# Nanobody replacements against a Latescibacteria fibronectin type-III domain-containing protein

Target, a fibronectin type-III domain-containing protein from a Latescibacteria bacterium: MTTKVLTLGVMLVLALGCSNDLELPTAYHQSYLAMPTEVEVSLSGGSVQVTWQIESIENVAAFVVSFIDATGSVETRSVEDPSARSLEVDTLNIESGSIIQVQVRAADGNDFLGPLSAVVRLSVD

Starting nanobody, numbered sequentially along the chain: QVQLVESGGGLVQAGGSLRLSCAASGFTSSVFRIAWYRQAPGKEREWVAAIRLSNGKPKYADSVKGRFTISRDNAKNTVYLQMNSLKPEDTAVYYCYVELLEPYWGQGTQVTVSA

Backbone model:
Amino acid sequence: MTTKVLTLGVMLVLALGCSNDLELPTAYHQSYLAMPTEVEVSLSGGSVQVTWQIESIENVAAFVVSFIDATGSVETRSVEDPSARSLEVDTLNIESGSIIQVQVRAADGNDFLGPLSAVVRLSVD
Amino acid sequence: QVQLVESGGGLVQAGGSLRLSCAASGFTSSVFRIAWYRQAPGKEREWVAAIRLSNGKPKYADSVKGRFTISRDNAKNTVYLQMNSLKPEDTAVYYCYVELLEPYWGQGTQVTVSA
């Protein structure tokens, strides 16, 4: 327990206007949204299939799936169903011999985003 | 590289209108949403409006519903915030915001509404 941590939690913050750094929490990860887990990804017949689990769907209205290619370009897809545990995508341009990275996050009814899942990689033959 | 450039701010009398623009570049066609935030002097930055890019559906903070409209022009890769019936309490720096994997903010544009 580090007592010199501005015990006020943030208070300190004291010396700080409490709005400066907190004003820039640039990852507005809504902590009330659970992070998806057990993300799995596979490729079959030109379609990418992504599955996930989530411990709680409280405040969840959608899931957002990010696909990152070898150049770092990101594409997203979403499903507006808090009970969804999978997404199939056949509109990605997938090059043989490449690797894509996949992450999933929940979104609430105002499309605020929860935390990203661990990265899962798919090697494309 | 993601870049967000706001414009359209200025000084306007209460009851007037302004249209803010956010020119966005450096990302693929699949960003989930773009949002506007604002920060008045001495206050915390607050969310104002957002638009989901896949379907164009907007969302608004209660304080601006009915007065502000967010929209986009895919041909120009630009998001707009139309602000009508402006009040002095709308005076703030307005920021464009995108979260791809990481958050990105524009530099901000000042809106000042005089009584």

All structures and binding outcomes here are computer predictions, and none has been measured.

## p.Arg52Tyr

The starting nanobody is the first parent, the design against which a candidate is compared. Its CDR2 residue Arg52, which forms salt bridges with target Glu80 and Asp111, becomes tyrosine. The replacement is predicted to be strongly deleterious, and the candidate cannot be placed reliably on the target. Tyrosine carries no positive charge, so the likely cost is the lost pairing with this acidic patch.

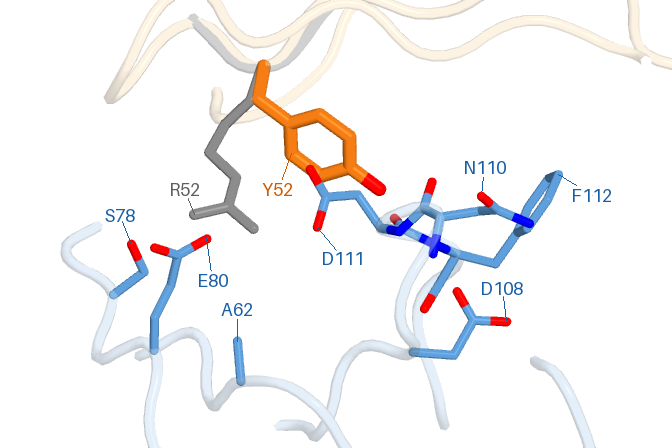
The p.Arg52Tyr candidate laid onto the parent's pose near target Ser78, Glu80 and Asp111, with the old side chain gray, the new one orange and target residues blue. These views use one predicted model apiece and draw its polar contacts as dashes; the text goes by what most predictions agree on, which may be fewer bonds.

## p.Val31Ile, p.Phe32Tyr and p.Arg33Lys

Three adjacent CDR1 residues change. Val31 grazes target Thr76, while Phe32 rests against target Val64, Ser78, Ala107, Asp111 and Leu113. Arg33 hydrogen-bonds to the backbone of target Asp111 and lies against that residue and Phe112.

The combination is predicted to be beneficial and becomes the parent. Tyr32 stays against target Val64, Asp111 and Leu113 and adds a hydrogen bond to Asp111. Lys33 keeps only the backbone bond, Ile31 has no lasting contact, and binder Arg52 gains a hydrogen bond to target Ser78. A ring with a hydroxyl plausibly suits a greasy surface bordered by an acid, though no single replacement can be credited.

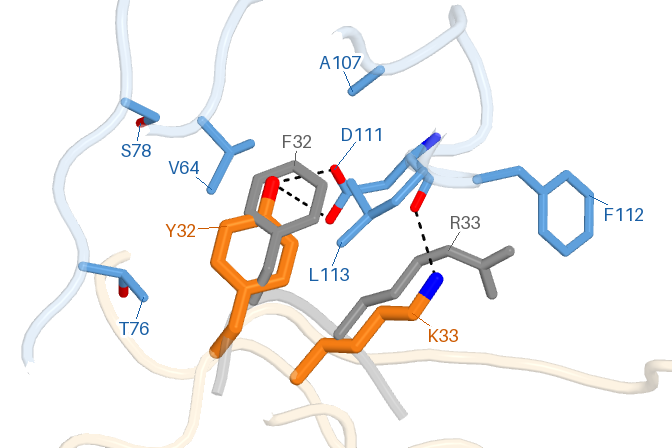
The p.Phe32Tyr and p.Arg33Lys replacements beside target Val64, Asp111, Phe112 and Leu113.

## p.Ser30Asp and p.Leu53Ser

In the parent, CDR1 Ser30 makes a backbone-to-backbone hydrogen bond with target Val74, and CDR2 Leu53 has no persistent contact. Replacing both gives a large predicted loss, so neither change is kept. Asp30 only brushes target Thr76, Ser53 makes no regular contact, and binder Arg52 loses its bond to target Ser78. Weaker attachment of CDR1 to the Val74 strand may contribute, but the two effects cannot be separated here.

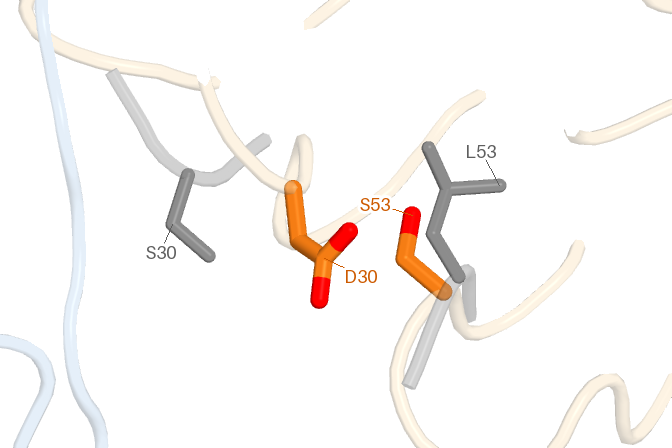
The p.Ser30Asp and p.Leu53Ser sites, with the parent laid onto the candidate's pose and no target residue near enough to draw.

## p.Ser29Gln

CDR1 Ser29 sits against target Val74 and hydrogen-bonds to its backbone. With glutamine here, the nanobody is predicted to bind much more weakly, and the parent stays. No dependable binding arrangement emerges. Serine holds its hydroxyl close to its own main chain, and the longer glutamine probably cannot make the same bond in so short a space.

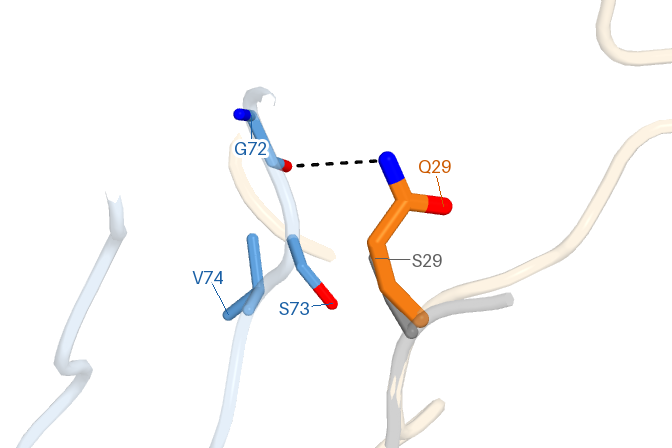
The p.Ser29Gln replacement next to target Gly72, Ser73 and Val74.

## p.Ser29Gln and p.Glu99Ser

This candidate again replaces Ser29, the partner of target Val74. It also changes CDR3 Glu99, which forms a salt bridge with target Arg105 and touches Leu113. The pair is expected to hurt badly and is dropped. The position of the nanobody is again uncertain. Since p.Ser29Gln alone has a similar effect, the result says little about position 99.

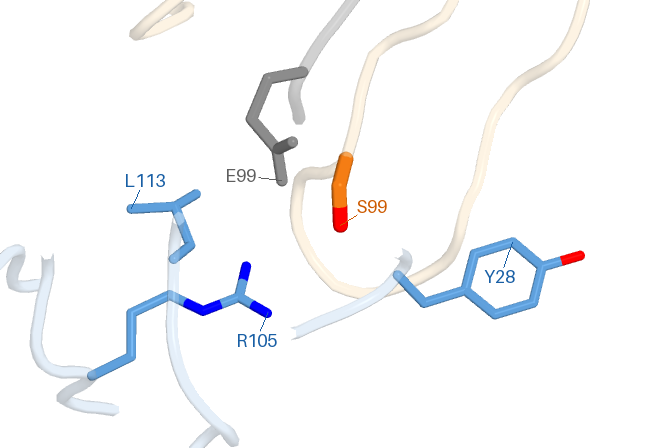
The p.Glu99Ser replacement with target Tyr28, Arg105 and Leu113.

## p.Tyr32Phe and p.Arg52Lys

Binder Tyr32 lies against target Val64 and Leu113 and hydrogen-bonds to Asp111. Binder Arg52 bonds to target Ser78 and pairs with Glu80 and Asp111. Two conservative replacements here are together predicted to be deleterious, and the parent is retained.

Phe32 keeps the packing and Lys52 the salt bridges, but each loses its hydrogen bond. The nanobody shifts, and its Ser30 picks up a bond to the backbone of target Thr76. Packing and charge alone appear insufficient, although either replacement could be responsible.

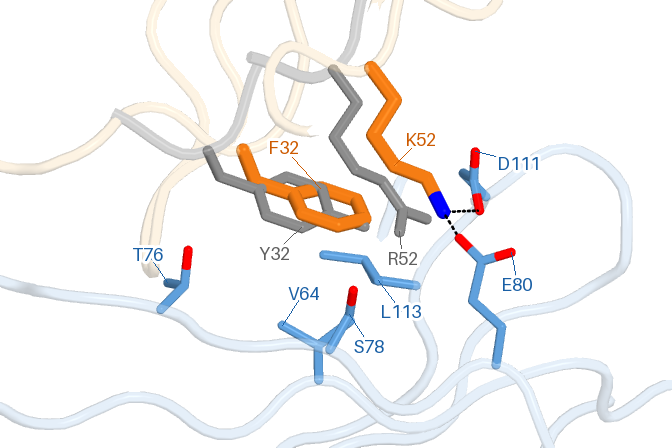
The p.Tyr32Phe and p.Arg52Lys replacements among target Val64, Ser78, Glu80, Asp111 and Leu113.

## p.Asn55Asp

CDR2 Asn55 has no consistent contact with the target. Changing it to aspartate brings a predicted loss and is not kept. Asp55 makes no contact either, yet the pose moves and binder Arg52 loses both its bond to target Ser78 and its salt bridge with Asp111. An added negative charge may be unwelcome in a loop facing acidic residues, or may draw Arg52 away from them.

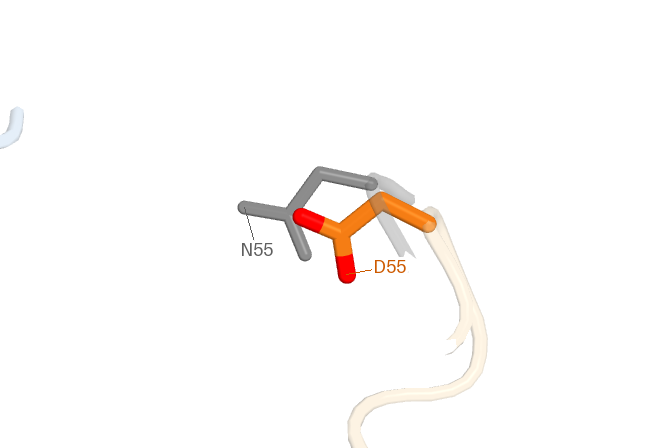
The p.Asn55Asp site, with no target residue close enough to be shown.

## p.Arg52Lys and p.Lys57Glu

Both replacements fall in CDR2, where Arg52 engages target Ser78, Glu80 and Asp111 and Lys57 has no regular partner. The candidate is predicted to bind far more weakly and is set aside.

Lys52 retains the salt bridges without the Ser78 bond, and Glu57 stays out of contact. In the shifted pose, binder Tyr97 leaves target Tyr28, while binder Ser30, Lys33 and Leu100 gain contacts with target Thr76, Asp111 and Arg105, respectively. Those gains evidently do not compensate. The charge reversal at position 57 may compound the loss of arginine by making CDR2 less positive.

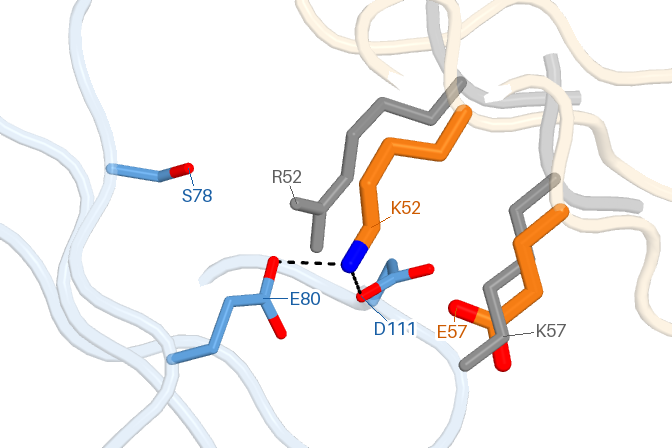
The p.Arg52Lys and p.Lys57Glu replacements, shown with target Ser78, Glu80 and Asp111.

## p.Arg52Lys and p.Pro103Ser

Here lysine replaces Arg52, the partner of target Ser78, Glu80 and Asp111, and serine replaces CDR3 Pro103, which lightly touches target Tyr28. The result is a large predicted loss, leaving the parent in place.

Lys52 again keeps the salt bridges and misses Ser78, while Ser103 settles against Tyr28. As the pose changes, binder Tyr32 loses its bond to target Asp111 and binder Leu100 leaves target Val74. Removing proline may loosen CDR3. The recurring Ser78 loss suggests that lysine cannot match the reach of arginine's broad guanidinium group, though lysine is never tested alone.

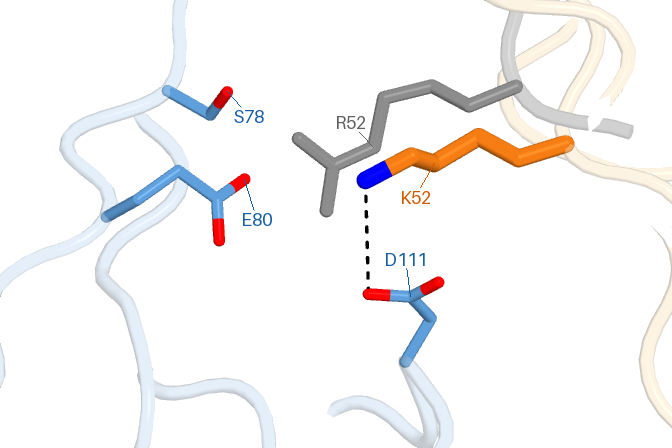
The p.Arg52Lys replacement facing target Ser78, Glu80 and Asp111.

## p.Lys59Arg

CDR2 Lys59 hydrogen-bonds to the backbone of target Gly109. Arginine in its place is expected to help, and this candidate becomes the parent. Arg59 keeps the bond and also lies against target Asn110 and Asp111, although binder Tyr97 loses touch with target Tyr28 as the pose adjusts. The larger, flat charged group probably covers more of this polar, acidic loop.

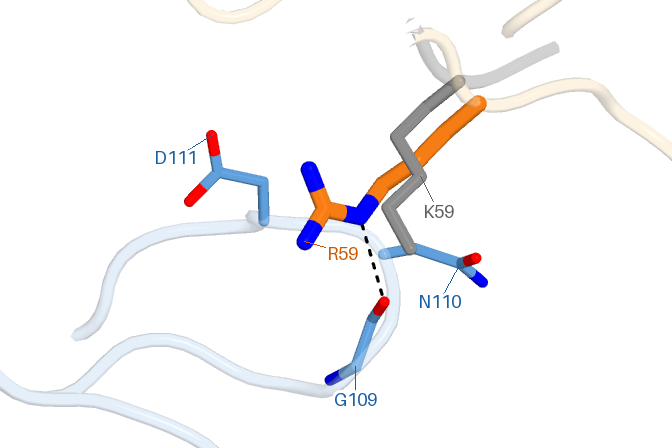
The p.Lys59Arg replacement alongside target Gly109, Asn110 and Asp111.

## p.Arg52His and p.Leu101Ile

Binder Arg52 holds target Ser78, Glu80 and Asp111, while CDR3 Leu101 nestles against target Ile68, Val74 and Leu116. Replacing both is predicted to be strongly deleterious, and neither change carries forward. The modelled complex is too uncertain to read contacts from. Histidine is shorter than arginine and mostly uncharged, which could account for the loss, though isoleucine's different branching may also fit poorly.

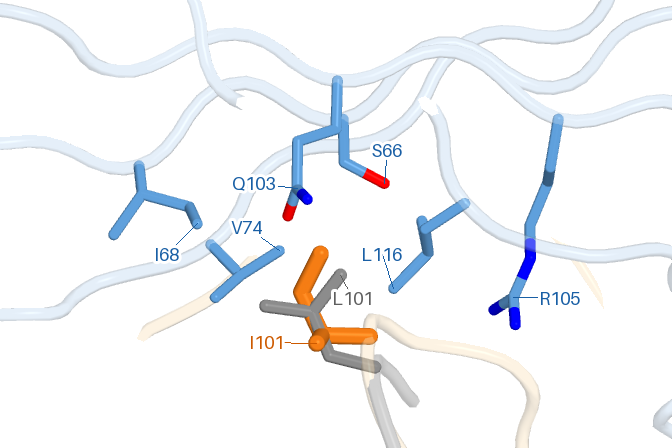
The p.Leu101Ile replacement near target Ile68, Val74 and Leu116.

## p.Ser29Gln and p.Arg52Asp

This candidate changes Ser29, bonded to the backbone of target Val74, and Arg52, bonded to target Ser78, Glu80 and Asp111. Much weaker binding is predicted, so the parent stands. No trustworthy pose is found. Aspartate would be expected to repel the acidic patch, but p.Ser29Gln is damaging enough by itself to obscure that effect.

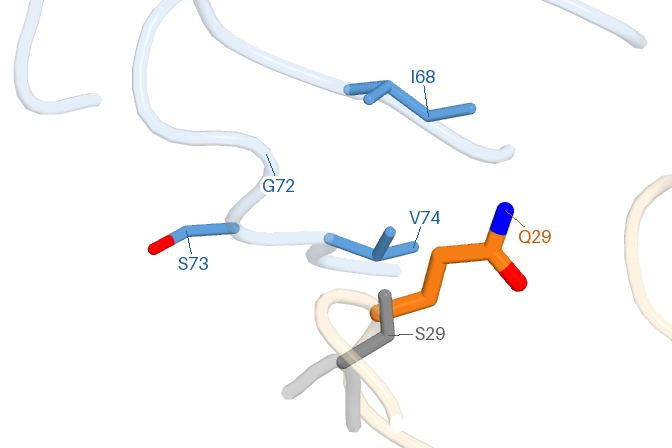
The p.Ser29Gln replacement with target Ile68, Gly72, Ser73 and Val74.

## p.Ser30Asp

Binder Ser30, whose backbone bonds to that of target Val74, is now replaced on its own. The change is expected to hurt and is discarded. Asp30 preserves the backbone bond but sits near target Glu75, where like charges probably repel. The pose shifts, and binder Thr28, Arg59 and Leu100 lose contacts with target Ser73, Asp111 and Val74, respectively. Even a position that binds through its backbone seems to need a compatible side chain.

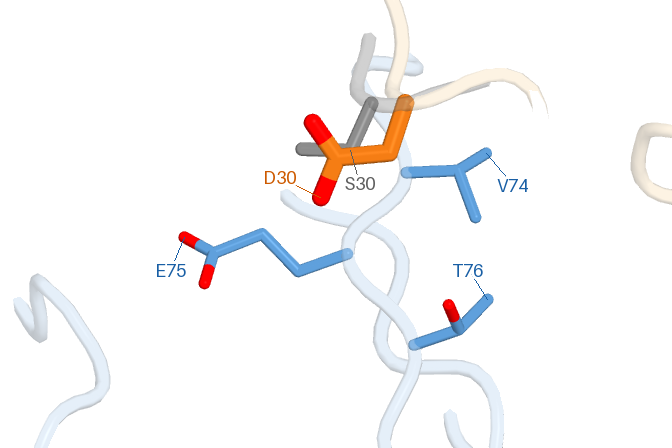
The p.Ser30Asp replacement beside target Val74, Glu75 and Thr76.

## p.Ile34Met, p.Asn55Asp and p.Arg59Lys

CDR1 Ile34 and CDR2 Asn55 have no stable target contacts, whereas Arg59 bonds to target Gly109 and leans on Asn110 and Asp111. The three replacements amount to a predicted loss and are not adopted.

Met34 stays out of contact, Lys59 keeps only the Gly109 bond, and Asp55 lies near the like-charged target Glu80 in a shifted pose. Binder Arg52 loses its links to target Ser78 and Asp111, just as with p.Asn55Asp alone. The result fits the separate predictions at positions 55 and 59 and leaves the effect of methionine unknown.

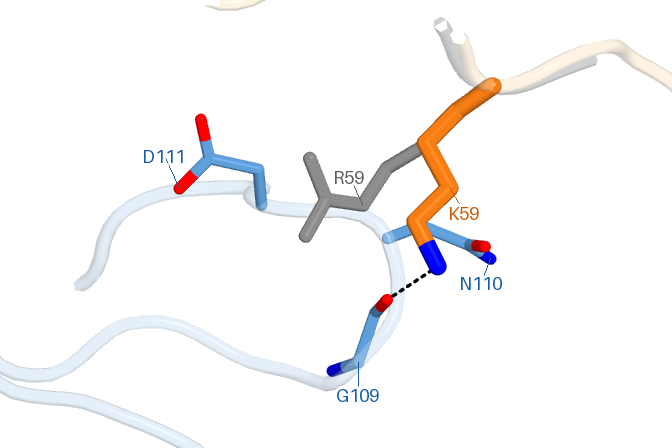
The p.Arg59Lys replacement next to target Gly109, Asn110 and Asp111.

## p.Tyr97Thr and p.Glu99Gln

In the parent's CDR3, Tyr97 has no lasting target contact, and Glu99 pairs with target Arg105 while touching Leu113. This candidate is predicted to bind more tightly and becomes the parent.

Thr97 makes no contact, and Gln99 stays against Leu113 without the salt bridge. The nanobody shifts, letting the backbone of its Leu101 hydrogen-bond to target Arg105. Binder Thr28, Arg45 and Leu100 lose contacts with target Ser73, Leu24 and Val74, respectively. Removing a negative charge may suit this acidic target, but the contacts do not clearly explain the gain, and neither replacement is tested alone.

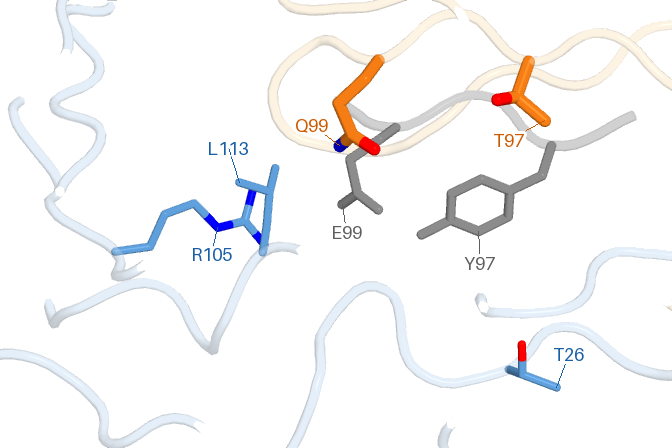
The p.Glu99Gln and p.Tyr97Thr replacements with target Thr26, Arg105 and Leu113.

## p.Leu101Tyr

Binder Leu101 fits against target Ile68, Val74 and Leu116, and its backbone bonds to Arg105. Tyrosine here is predicted to be strongly deleterious, so leucine stays. Tyr101 keeps the Ile68, Leu116 and Arg105 contacts and adds a hydrogen bond to target Gln103, but it leaves Val74 and the pose moves. The long, polar-tipped ring probably fits this aliphatic patch less well than leucine, despite the extra bond.

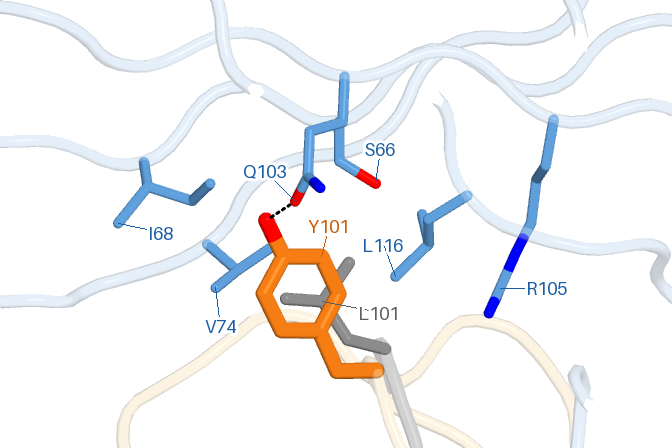
The p.Leu101Tyr replacement among target Ile68, Val74, Gln103, Arg105 and Leu116.

## The resulting design

The best design overall carries p.Val31Ile, p.Phe32Tyr, p.Arg33Lys, p.Lys59Arg, p.Tyr97Thr and p.Glu99Gln. It is predicted to bind far more tightly than the starting nanobody, with a confidently modelled interface.

Final sequence: QVQLVESGGGLVQAGGSLRLSCAASGFTSSIYKIAWYRQAPGKEREWVAAIRLSNGKPRYADSVKGRFTISRDNAKNTVYLQMNSLKPEDTAVYYCTVQLLEPYWGQGTQVTVSA

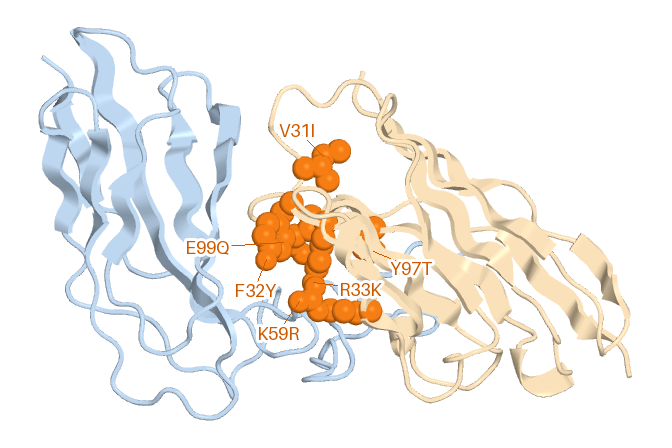
The whole final complex, with the target pale blue, the nanobody pale orange and side chains that differ from the start as orange spheres.

## What the predictions favor against this target

The target's acidic patch at Glu80 and Asp111 favors positive, hydrogen-bonding side chains. Binder Arg52 bridges both acids and reaches Ser78, and every candidate that replaces it fares worse. Arginine is also preferred to lysine at binder position 59, where it lines target Gly109 to Asp111 and, in the final model, forms a salt bridge with Asp111. Binder Tyr32 bonds to the same aspartate while covering target Val64 and Leu113. Binder Lys33 holds the Asp111 backbone, and framework Trp47 rests on target Asn110 and Phe112.

Along the target's Val74 strand, the predictions favor small, neutral serines at binder positions 29 and 30. The hydrophobic patch of target Ile68, Val74 and Leu116 favors leucine at binder position 101. Nearby, binder Gln99 touches target Leu113, and a salt bridge from this position to Arg105 appears dispensable. Binder Glu102 and Pro103 lie against target Tyr28.

The changes to avoid in the binder are glutamine at position 29, tyrosine at 101, any of the tested substitutes for Arg52, and aspartate at 30 or 55, where it can come close to target Glu75 or Glu80.